The target is a response regulator receiver domain-containing protein from Parafilimonas.

Target sequence: MKKVLLIDDDEEDQEFFIEQLLEYKSSLQVISAYDGEEGLKLIHSIKPKWVFLDVNLPRINGLKLLESIKEFLQAENISVYMYSTNAGLQNKKQASELGAKHYFQKPESIPELRSIFKKAFGE

Starting binder: SAEEEFASAYRRWAVQVEFYVYKYLASGLGDEEKRRRIEDLLARKKKKNPRIGELLAPLAVRLIAAWRRRNQ

Computed backbone of the complex, before any changes:
């Protein structure tokens, strides 16, 4: 079973993402991390196929987290997507340079969220 | 801007409220449990942002009314 890791400290965002993703593709296993330290441990232990990473995390910026593990993610062929309300051009450029496949702004509608899933999981 | 960020946050939370309100109303739960879950959802949002939470309460009332009209 392919695994998706969502790293986001907001409990409602976690629950909503999980419910919508499982409606989209019920064969995926979604695992939650509520801060960067928990996220790092899970990245190493479960080696998910996809990571959705919020920039705004307690104690560590999500882009700094990405920078610290970018070589591991590449070596393990883990796809990372930024998933954040903080969508400035500088953050998008930095995320791309660090190897994120896309930078998604958190959606304001269910069709927008499904479009994000199609970009991340479709082929 | 702060105004754009507020509007964006409202829209993001409004879609979540709409989804959960209709999910609970369509469920097999008793009416009291439905009410409690909707109230808990709104209380959690209001705790995180009181100004947006105040806007979400009348939204929930409108959603409940719309549901009842469609399911009479």
């Amino acid at each position: 079973m392919k695994k998706v890791l969502l790293i986001d400290d907001d409990e409602e965002d976690q629950e909503f993402f999980i419910e919508q993703l499982l409606e989209y593709k019920s064969s995926l296993q979604v695992i939650s991390a509520y801060d960067g330290e928990e996220g790092l441990k899970l990245i190493h232990s479960i080696k998910p196929k996809w990571v959705f990473l919020d920039v705004n995390l307690p104690r560590i910026n999500g882009l700094k987290l990405l920078e610290s593990i970018k070589e591991f993610l590449q070596a393990e062929n883990i796809s990372v997507y930024m998933y954040s309300t903080n969508a400035g051009l500088q953050n998008k450029k930095q995320a791309s340079e660090l190897g994120a496949k896309h930078y998604f702004q958190k959606p304001e509608s269910i069709p927008e969220l499904r479009s994000i899933f199609k970009k991340a999981f479709g082929e | 801007s702060a105004e754009e960020e507020f509007a964006s946050a409202y829209r993001r939370w409004a879609v979540q409220v709409e989804f959960y309100v209709y999910k609970y109303l369509a469920s097999g739960l008793g009416d009291e449990e439905k009410r409690r879950r909707i109230e808990d959802l709104l209380a959690r949002k209001k705790k995180k942002n009181p100004r947006i939470g105040e806007l979400l309460a009348p939204l929930a009332v409108r959603l409940i009314a719309a549901w009842r009209r469609r399911n009479q």

All structures and binding outcomes here are a model's predictions, and none has been measured experimentally.

Problem. What does Ser8→Lys, in the binder's first helix, do to the starting design?

Solution. It scores below the start. Ser8 hydrogen-bonds to the target's Glu108, and with lysine the model cannot place the binder reliably. Despite its complementary charge, lysine may be too long here.

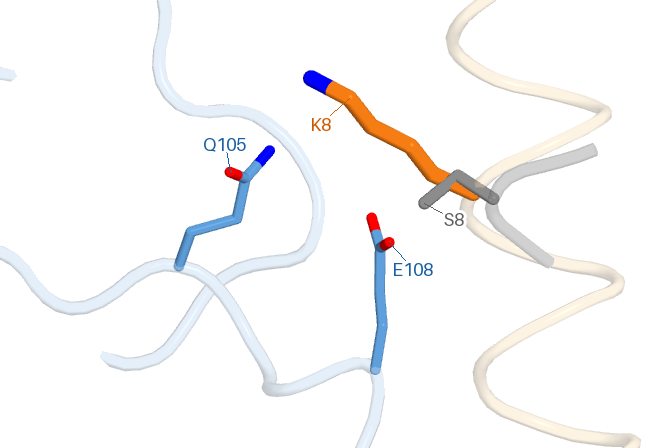
Ser8→Lys near the target's Gln105 and Glu108, with the old side chain gray, the new one orange and target residues blue. Dashes in these pictures mark polar contacts in a single prediction; some don't hold up in repeat predictions, and the text doesn't count them.

Problem. How does Arg12→Lys, one turn along the binder's helix, fare?

Solution. The variant is less likely to bind, by the model. Arg12 rests against the target's Thr85, whereas lysine leaves the docking uncertain. Charge is preserved, so arginine's broad, flat tip probably matters.

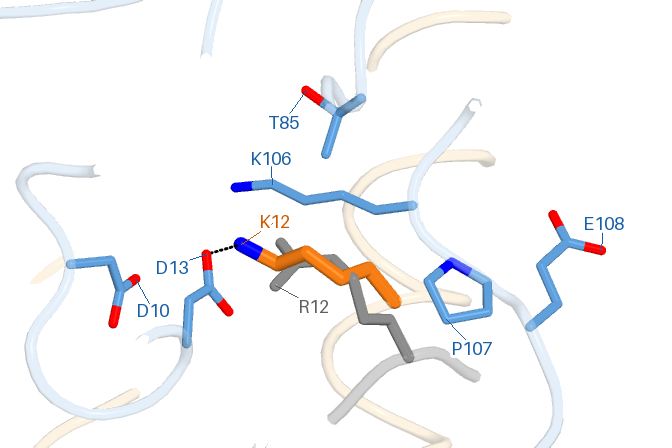
Arg12→Lys near the target's Thr85, Lys106, Pro107 and Glu108.

Problem. What follows from Lys47→Arg in the binder's second helix?

Solution. It scores above the start and becomes the working design. Neither side chain keeps steady contact with the target, so the contacts do not explain the gain.

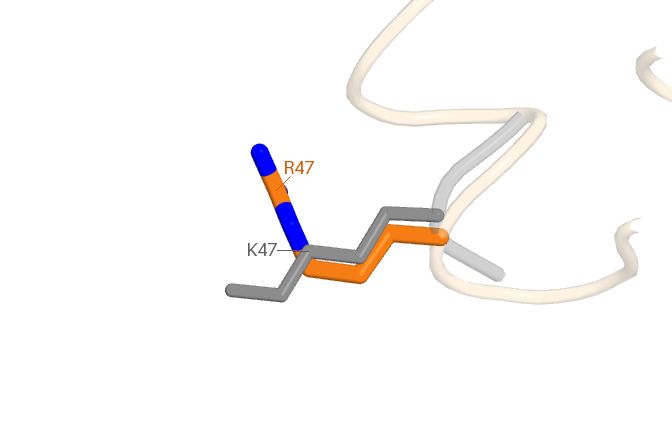
Lys47→Arg, with no target residue close enough to draw.

Problem. Where does Arg44→Val, in the same helix, leave the binder?

Solution. Far below the working design. Arg44 lies against the target's Glu12 and forms a salt bridge with it; with valine, no dependable complex emerges. Valine probably lacks both the reach and the charge this acidic site calls for.

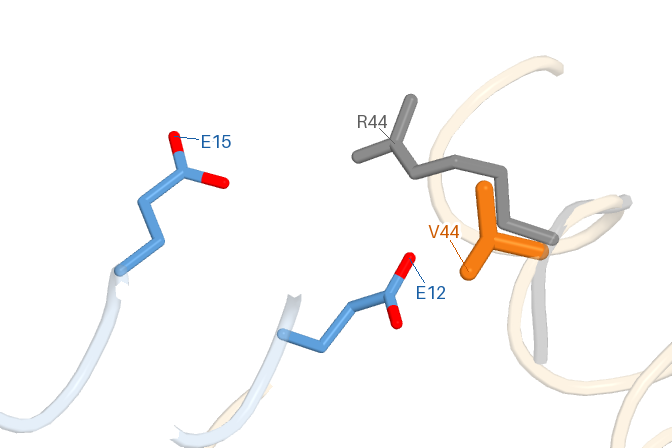
Arg44→Val, laid onto the earlier design's pose, near the target's Glu12 and Glu15.

Problem. What is the effect of Lys23→Pro in the binder's first helix?

Solution. Binding becomes far less likely, by the model, and the binder's placement is uncertain. Proline removes the salt bridge to the target's Glu19 and may also distort the helix, two effects this round cannot separate.

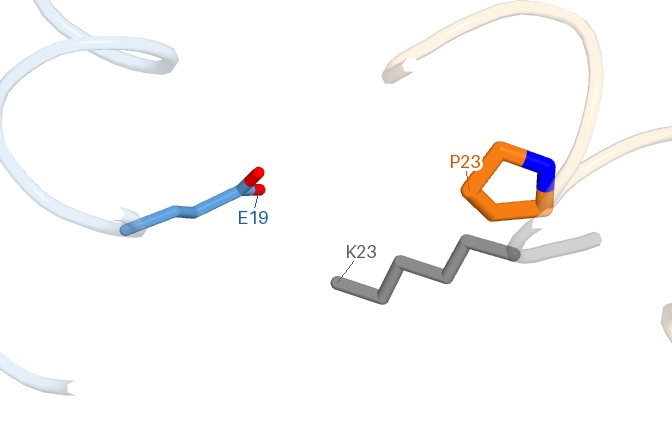
Lys23→Pro near the target's Glu19.

Problem. How does Lys48→Tyr, in the binder's second helix, compare?

Solution. It scores far below the working design. Lys48 forms salt bridges with the target's Asp10 and Glu12, and the tyrosine variant finds no trustworthy position. A neutral ring seems a poor partner for this cluster of acids.

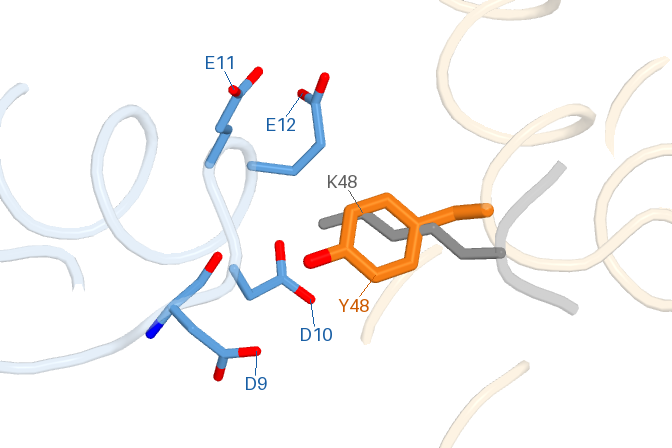
Lys48→Tyr near the target's Asp9, Asp10, Glu11 and Glu12.

Problem. What happens with Phe19→Met in the binder's first helix?

Solution. The model finds binding far less likely. The binder's Phe19 touches the target's Phe16, Glu19 and Ile110, while methionine yields no reliable arrangement. Its flexible chain may define this hydrophobic contact less well.

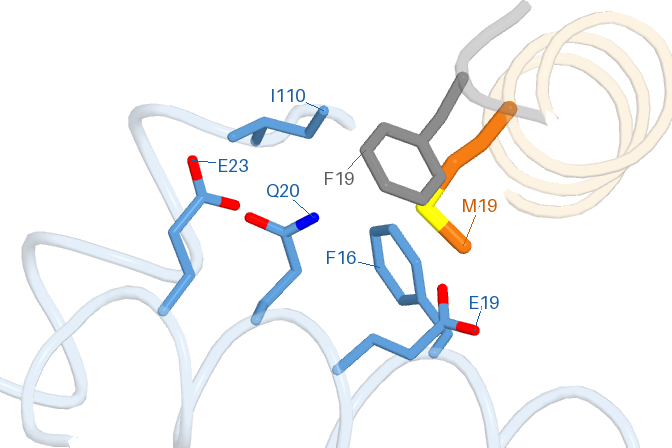
Phe19→Met near the target's Phe16, Glu19 and Ile110.

Problem. What does the neighbouring binder replacement Tyr20→Phe do?

Solution. This one scores above the working design and is carried forward. Tyrosine touches the target's Glu15 and Phe16 and hydrogen-bonds to its Glu19. Phenylalanine gives up that bond, keeps the other two contacts and adds the target's Glu12. The binder's Lys23 also gains a salt bridge to Glu15, and its Leu41 meets Glu12. Losing the hydroxyl may let the surfaces settle together better.

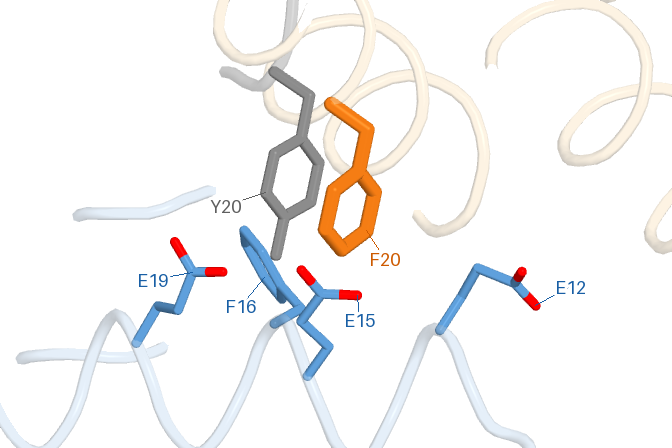
Tyr20→Phe near the target's Glu12, Glu15, Phe16 and Glu19.

Problem. What comes of Gly30→Ser in a loop of the binder?

Solution. It scores about level with the working design and is not kept. Neither residue steadily touches the target, which fits the lack of effect.

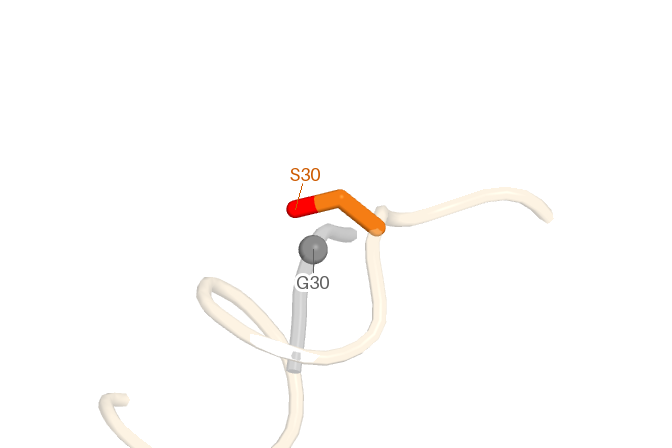
Gly30→Ser, with no target residue close enough to draw.

Problem. How does Phe19→Val fare in the binder's first helix?

Solution. Binding is about as likely as before, by the model, and phenylalanine stays. Valine loses contact with the target's Glu19 but still meets its Phe16, so a ring appears dispensable. Methionine fared much worse, but it was tried alongside the binder's Tyr20, so the comparison is imperfect.

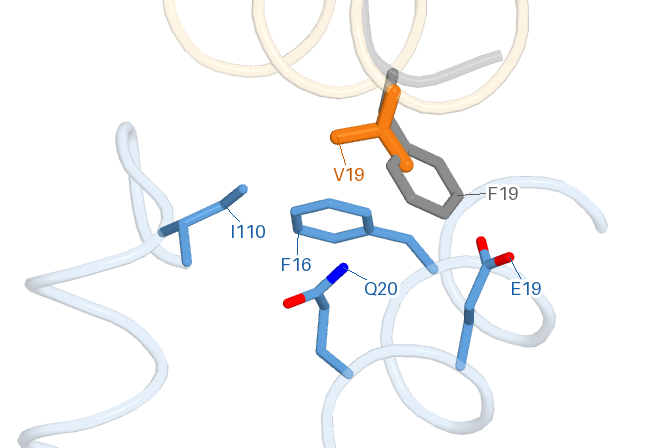
Phe19→Val near the target's Phe16, Glu19 and Ile110.

Problem. And Phe19→Tyr, at the same binder position?

Solution. The result is essentially a tie, leaving the working design unchanged. Tyrosine keeps the contacts with the target's Phe16 and Glu19 and adds a hydrogen bond to the latter. That bond may only repay the cost of taking both polar groups out of water.

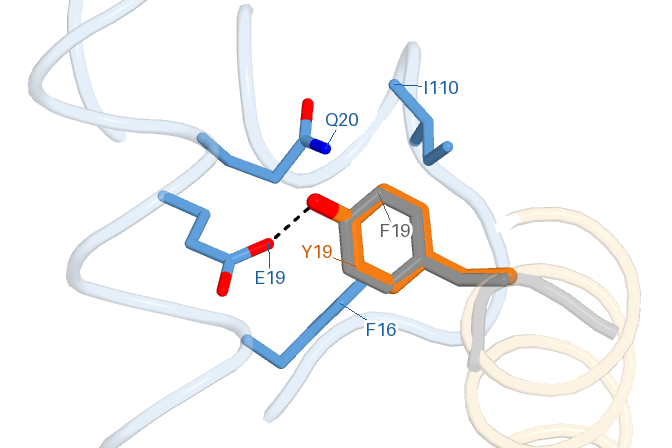
Phe19→Tyr near the target's Phe16, Glu19 and Ile110.

Problem. What does Ser8→Asp do in the binder's first helix?

Solution. The variant scores far below the working design. Serine's hydrogen bond to the target's Glu108 gives way to two negative charges in close contact, which probably repel. Since lysine also did worse, the site seems to suit a small, neutral hydrogen-bond donor.

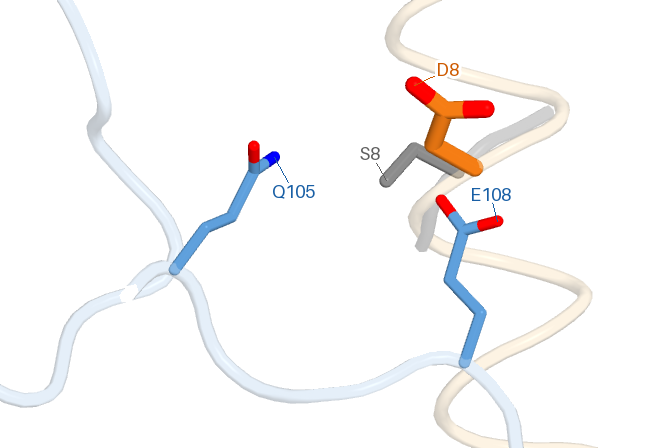
Ser8→Asp near the target's Gln105 and Glu108.

Problem. How does the binder respond to Phe20→His?

Solution. It is far less likely to bind, by the model. Histidine still touches the target's Glu12 and Glu15 but loses its Phe16, and the binder's Arg44 no longer lies against Glu12. New contacts from the binder's Gln16 to Asp13 and its Lys45 to Asp10, the latter a salt bridge, do not compensate. The target's Phe16 apparently favors a larger, less polar ring.

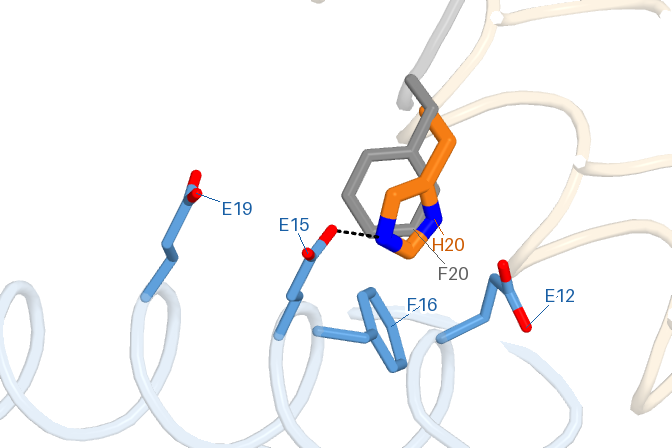
Phe20→His near the target's Glu12, Glu15, Phe16 and Glu19.

Problem. What is the result of Lys23→Arg in the binder's first helix?

Solution. It scores below the working design. Lysine forms salt bridges with the target's Glu15 and Glu19 and lies along Glu19, while arginine keeps only the Glu19 bridge. The bulkier tip may fit less well between these acids.

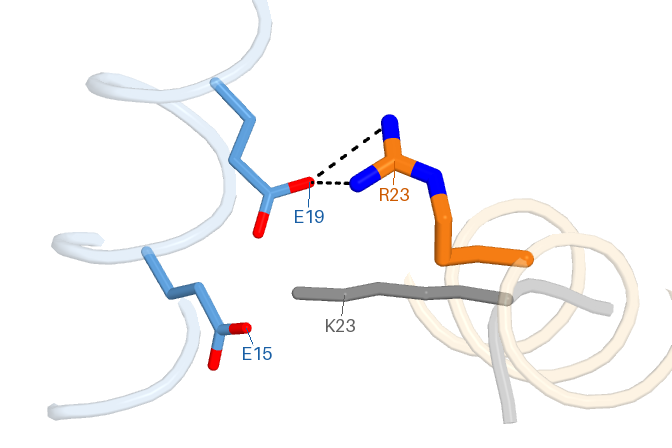
Lys23→Arg near the target's Glu15 and Glu19.

Problem. What does Lys45→Phe bring about in the binder's second helix?

Solution. Binding is more likely, by the model, and this becomes the working design. Lysine touches the target's Glu12 without a salt bridge, and the ring may cover that glutamate's carbon chain better. The binder's Lys48 gains close contact with the target's Asp10. The gain comes even though the binder's Phe20 and Leu41 leave Glu12 and its Lys23 loses the Glu15 bridge.

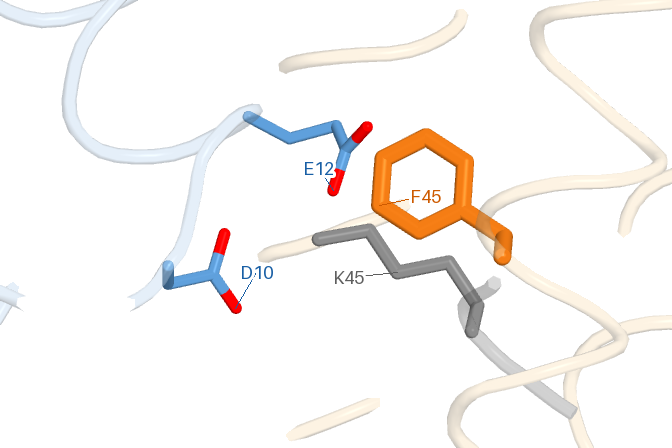
Lys45→Phe near the target's Asp10 and Glu12.

Problem. How does Val15→His, in the binder's first helix, turn out?

Solution. It scores far below the working design. Valine sits against the target's Phe16 and Ser109. Histidine keeps both, adds the target's Glu108 and hydrogen-bonds to the backbone of its Pro107. The extra contacts do not explain the drop, though a polar ring may crowd a spot suited to a small hydrophobic group.

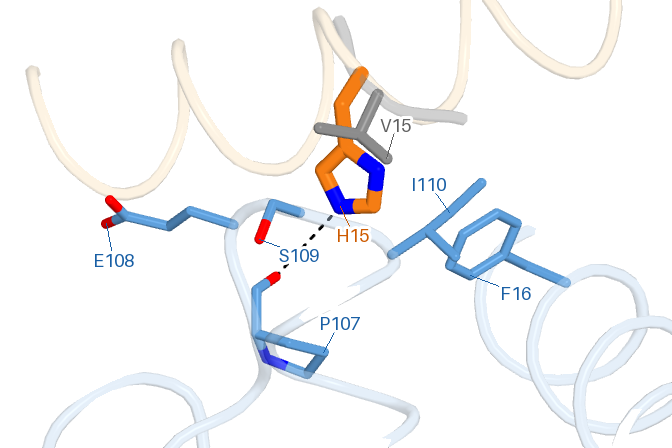
Val15→His near the target's Phe16, Pro107, Glu108 and Ser109.

Problem. What follows from Phe45→Asn in the binder's second helix?

Solution. The model rates this variant far less likely to bind. Asparagine only grazes the target's Glu12, where phenylalanine rests against it, and is probably too short. The binder's Lys23 regains its bridge to the target's Glu15, but that is not enough.

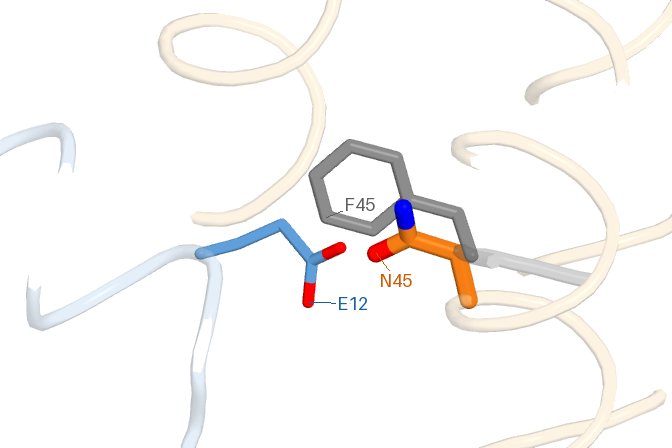
Phe45→Asn near the target's Glu12.

Problem. What about Phe45→Ile in the binder?

Solution. It scores far below the working design. Isoleucine makes no lasting target contact, and the binder's Arg12 and Lys48 lose close contact with the target's Pro107 and Asp10, respectively. The binder's Val15 now touches Glu108 and its Lys23 bridges to Glu15, without rescuing the result. Since lysine and phenylalanine both reach the target's Glu12, length seems to matter more than hydrophobicity alone.

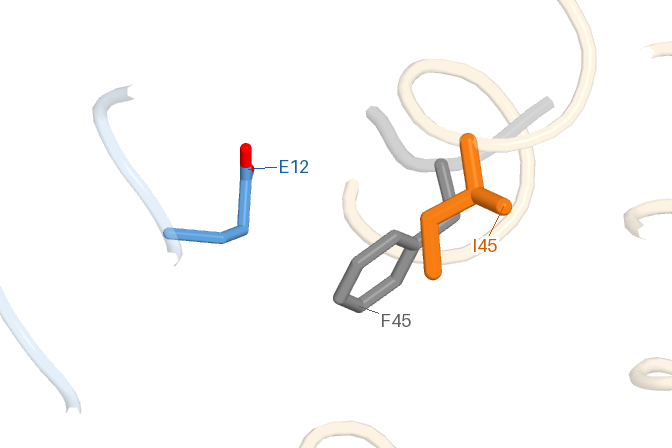
Phe45→Ile near the target's Glu12.

The best design overall carries Tyr20→Phe + Lys45→Phe + Lys47→Arg. It scores far above the start, and its interface is predicted with confidence.

Final binder: SAEEEFASAYRRWAVQVEFFVYKYLASGLGDEEKRRRIEDLLARFKRKNPRIGELLAPLAVRLIAAWRRRNQ

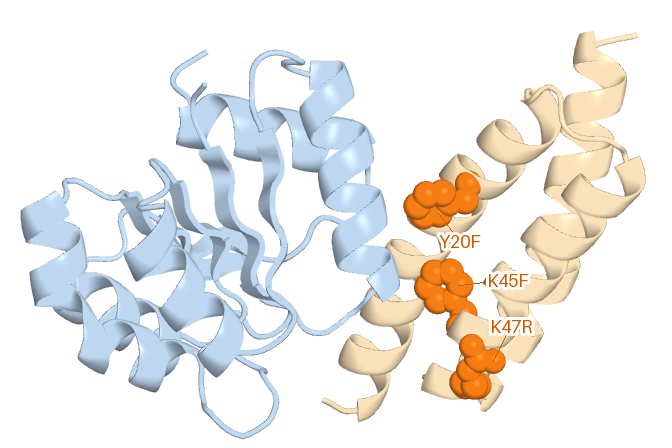
The final complex, with the target pale blue, the binder pale orange and the side chains that differ from the start as orange spheres.

For this target, the predictions favor a hydrophobic centre with positive charges around it. The binder's Val15, Phe19 and Phe20 gather on the target's Phe16, joined by the binder's Gln16, which also hydrogen-bonds to Asp13. Position 15 prefers small, nonpolar valine and position 20 a plain aromatic ring, while position 19 tolerates valine or tyrosine.

Around the centre, the binder's Lys23 pairs with the target's Glu19, Arg44 with Glu12, and Lys48 with Asp10 and Glu12. The binder's Phe45 supplies a large side chain that reaches Glu12. At the target's Glu108, the binder offers a small hydrogen-bond donor, Ser8, and a salt bridge from Arg11, while its Arg12 lies along the target's Thr85 and Lys106 to Glu108. The binder's Arg47 is favored without any steady contact.

In the binder, the predictions argue against charge at 8, histidine at 15 or 20, methionine at 19, proline at 23, shorter side chains at 45, and removing the charge at 44 or 48. Even exchanging lysine and arginine is disfavored at 12 and 23.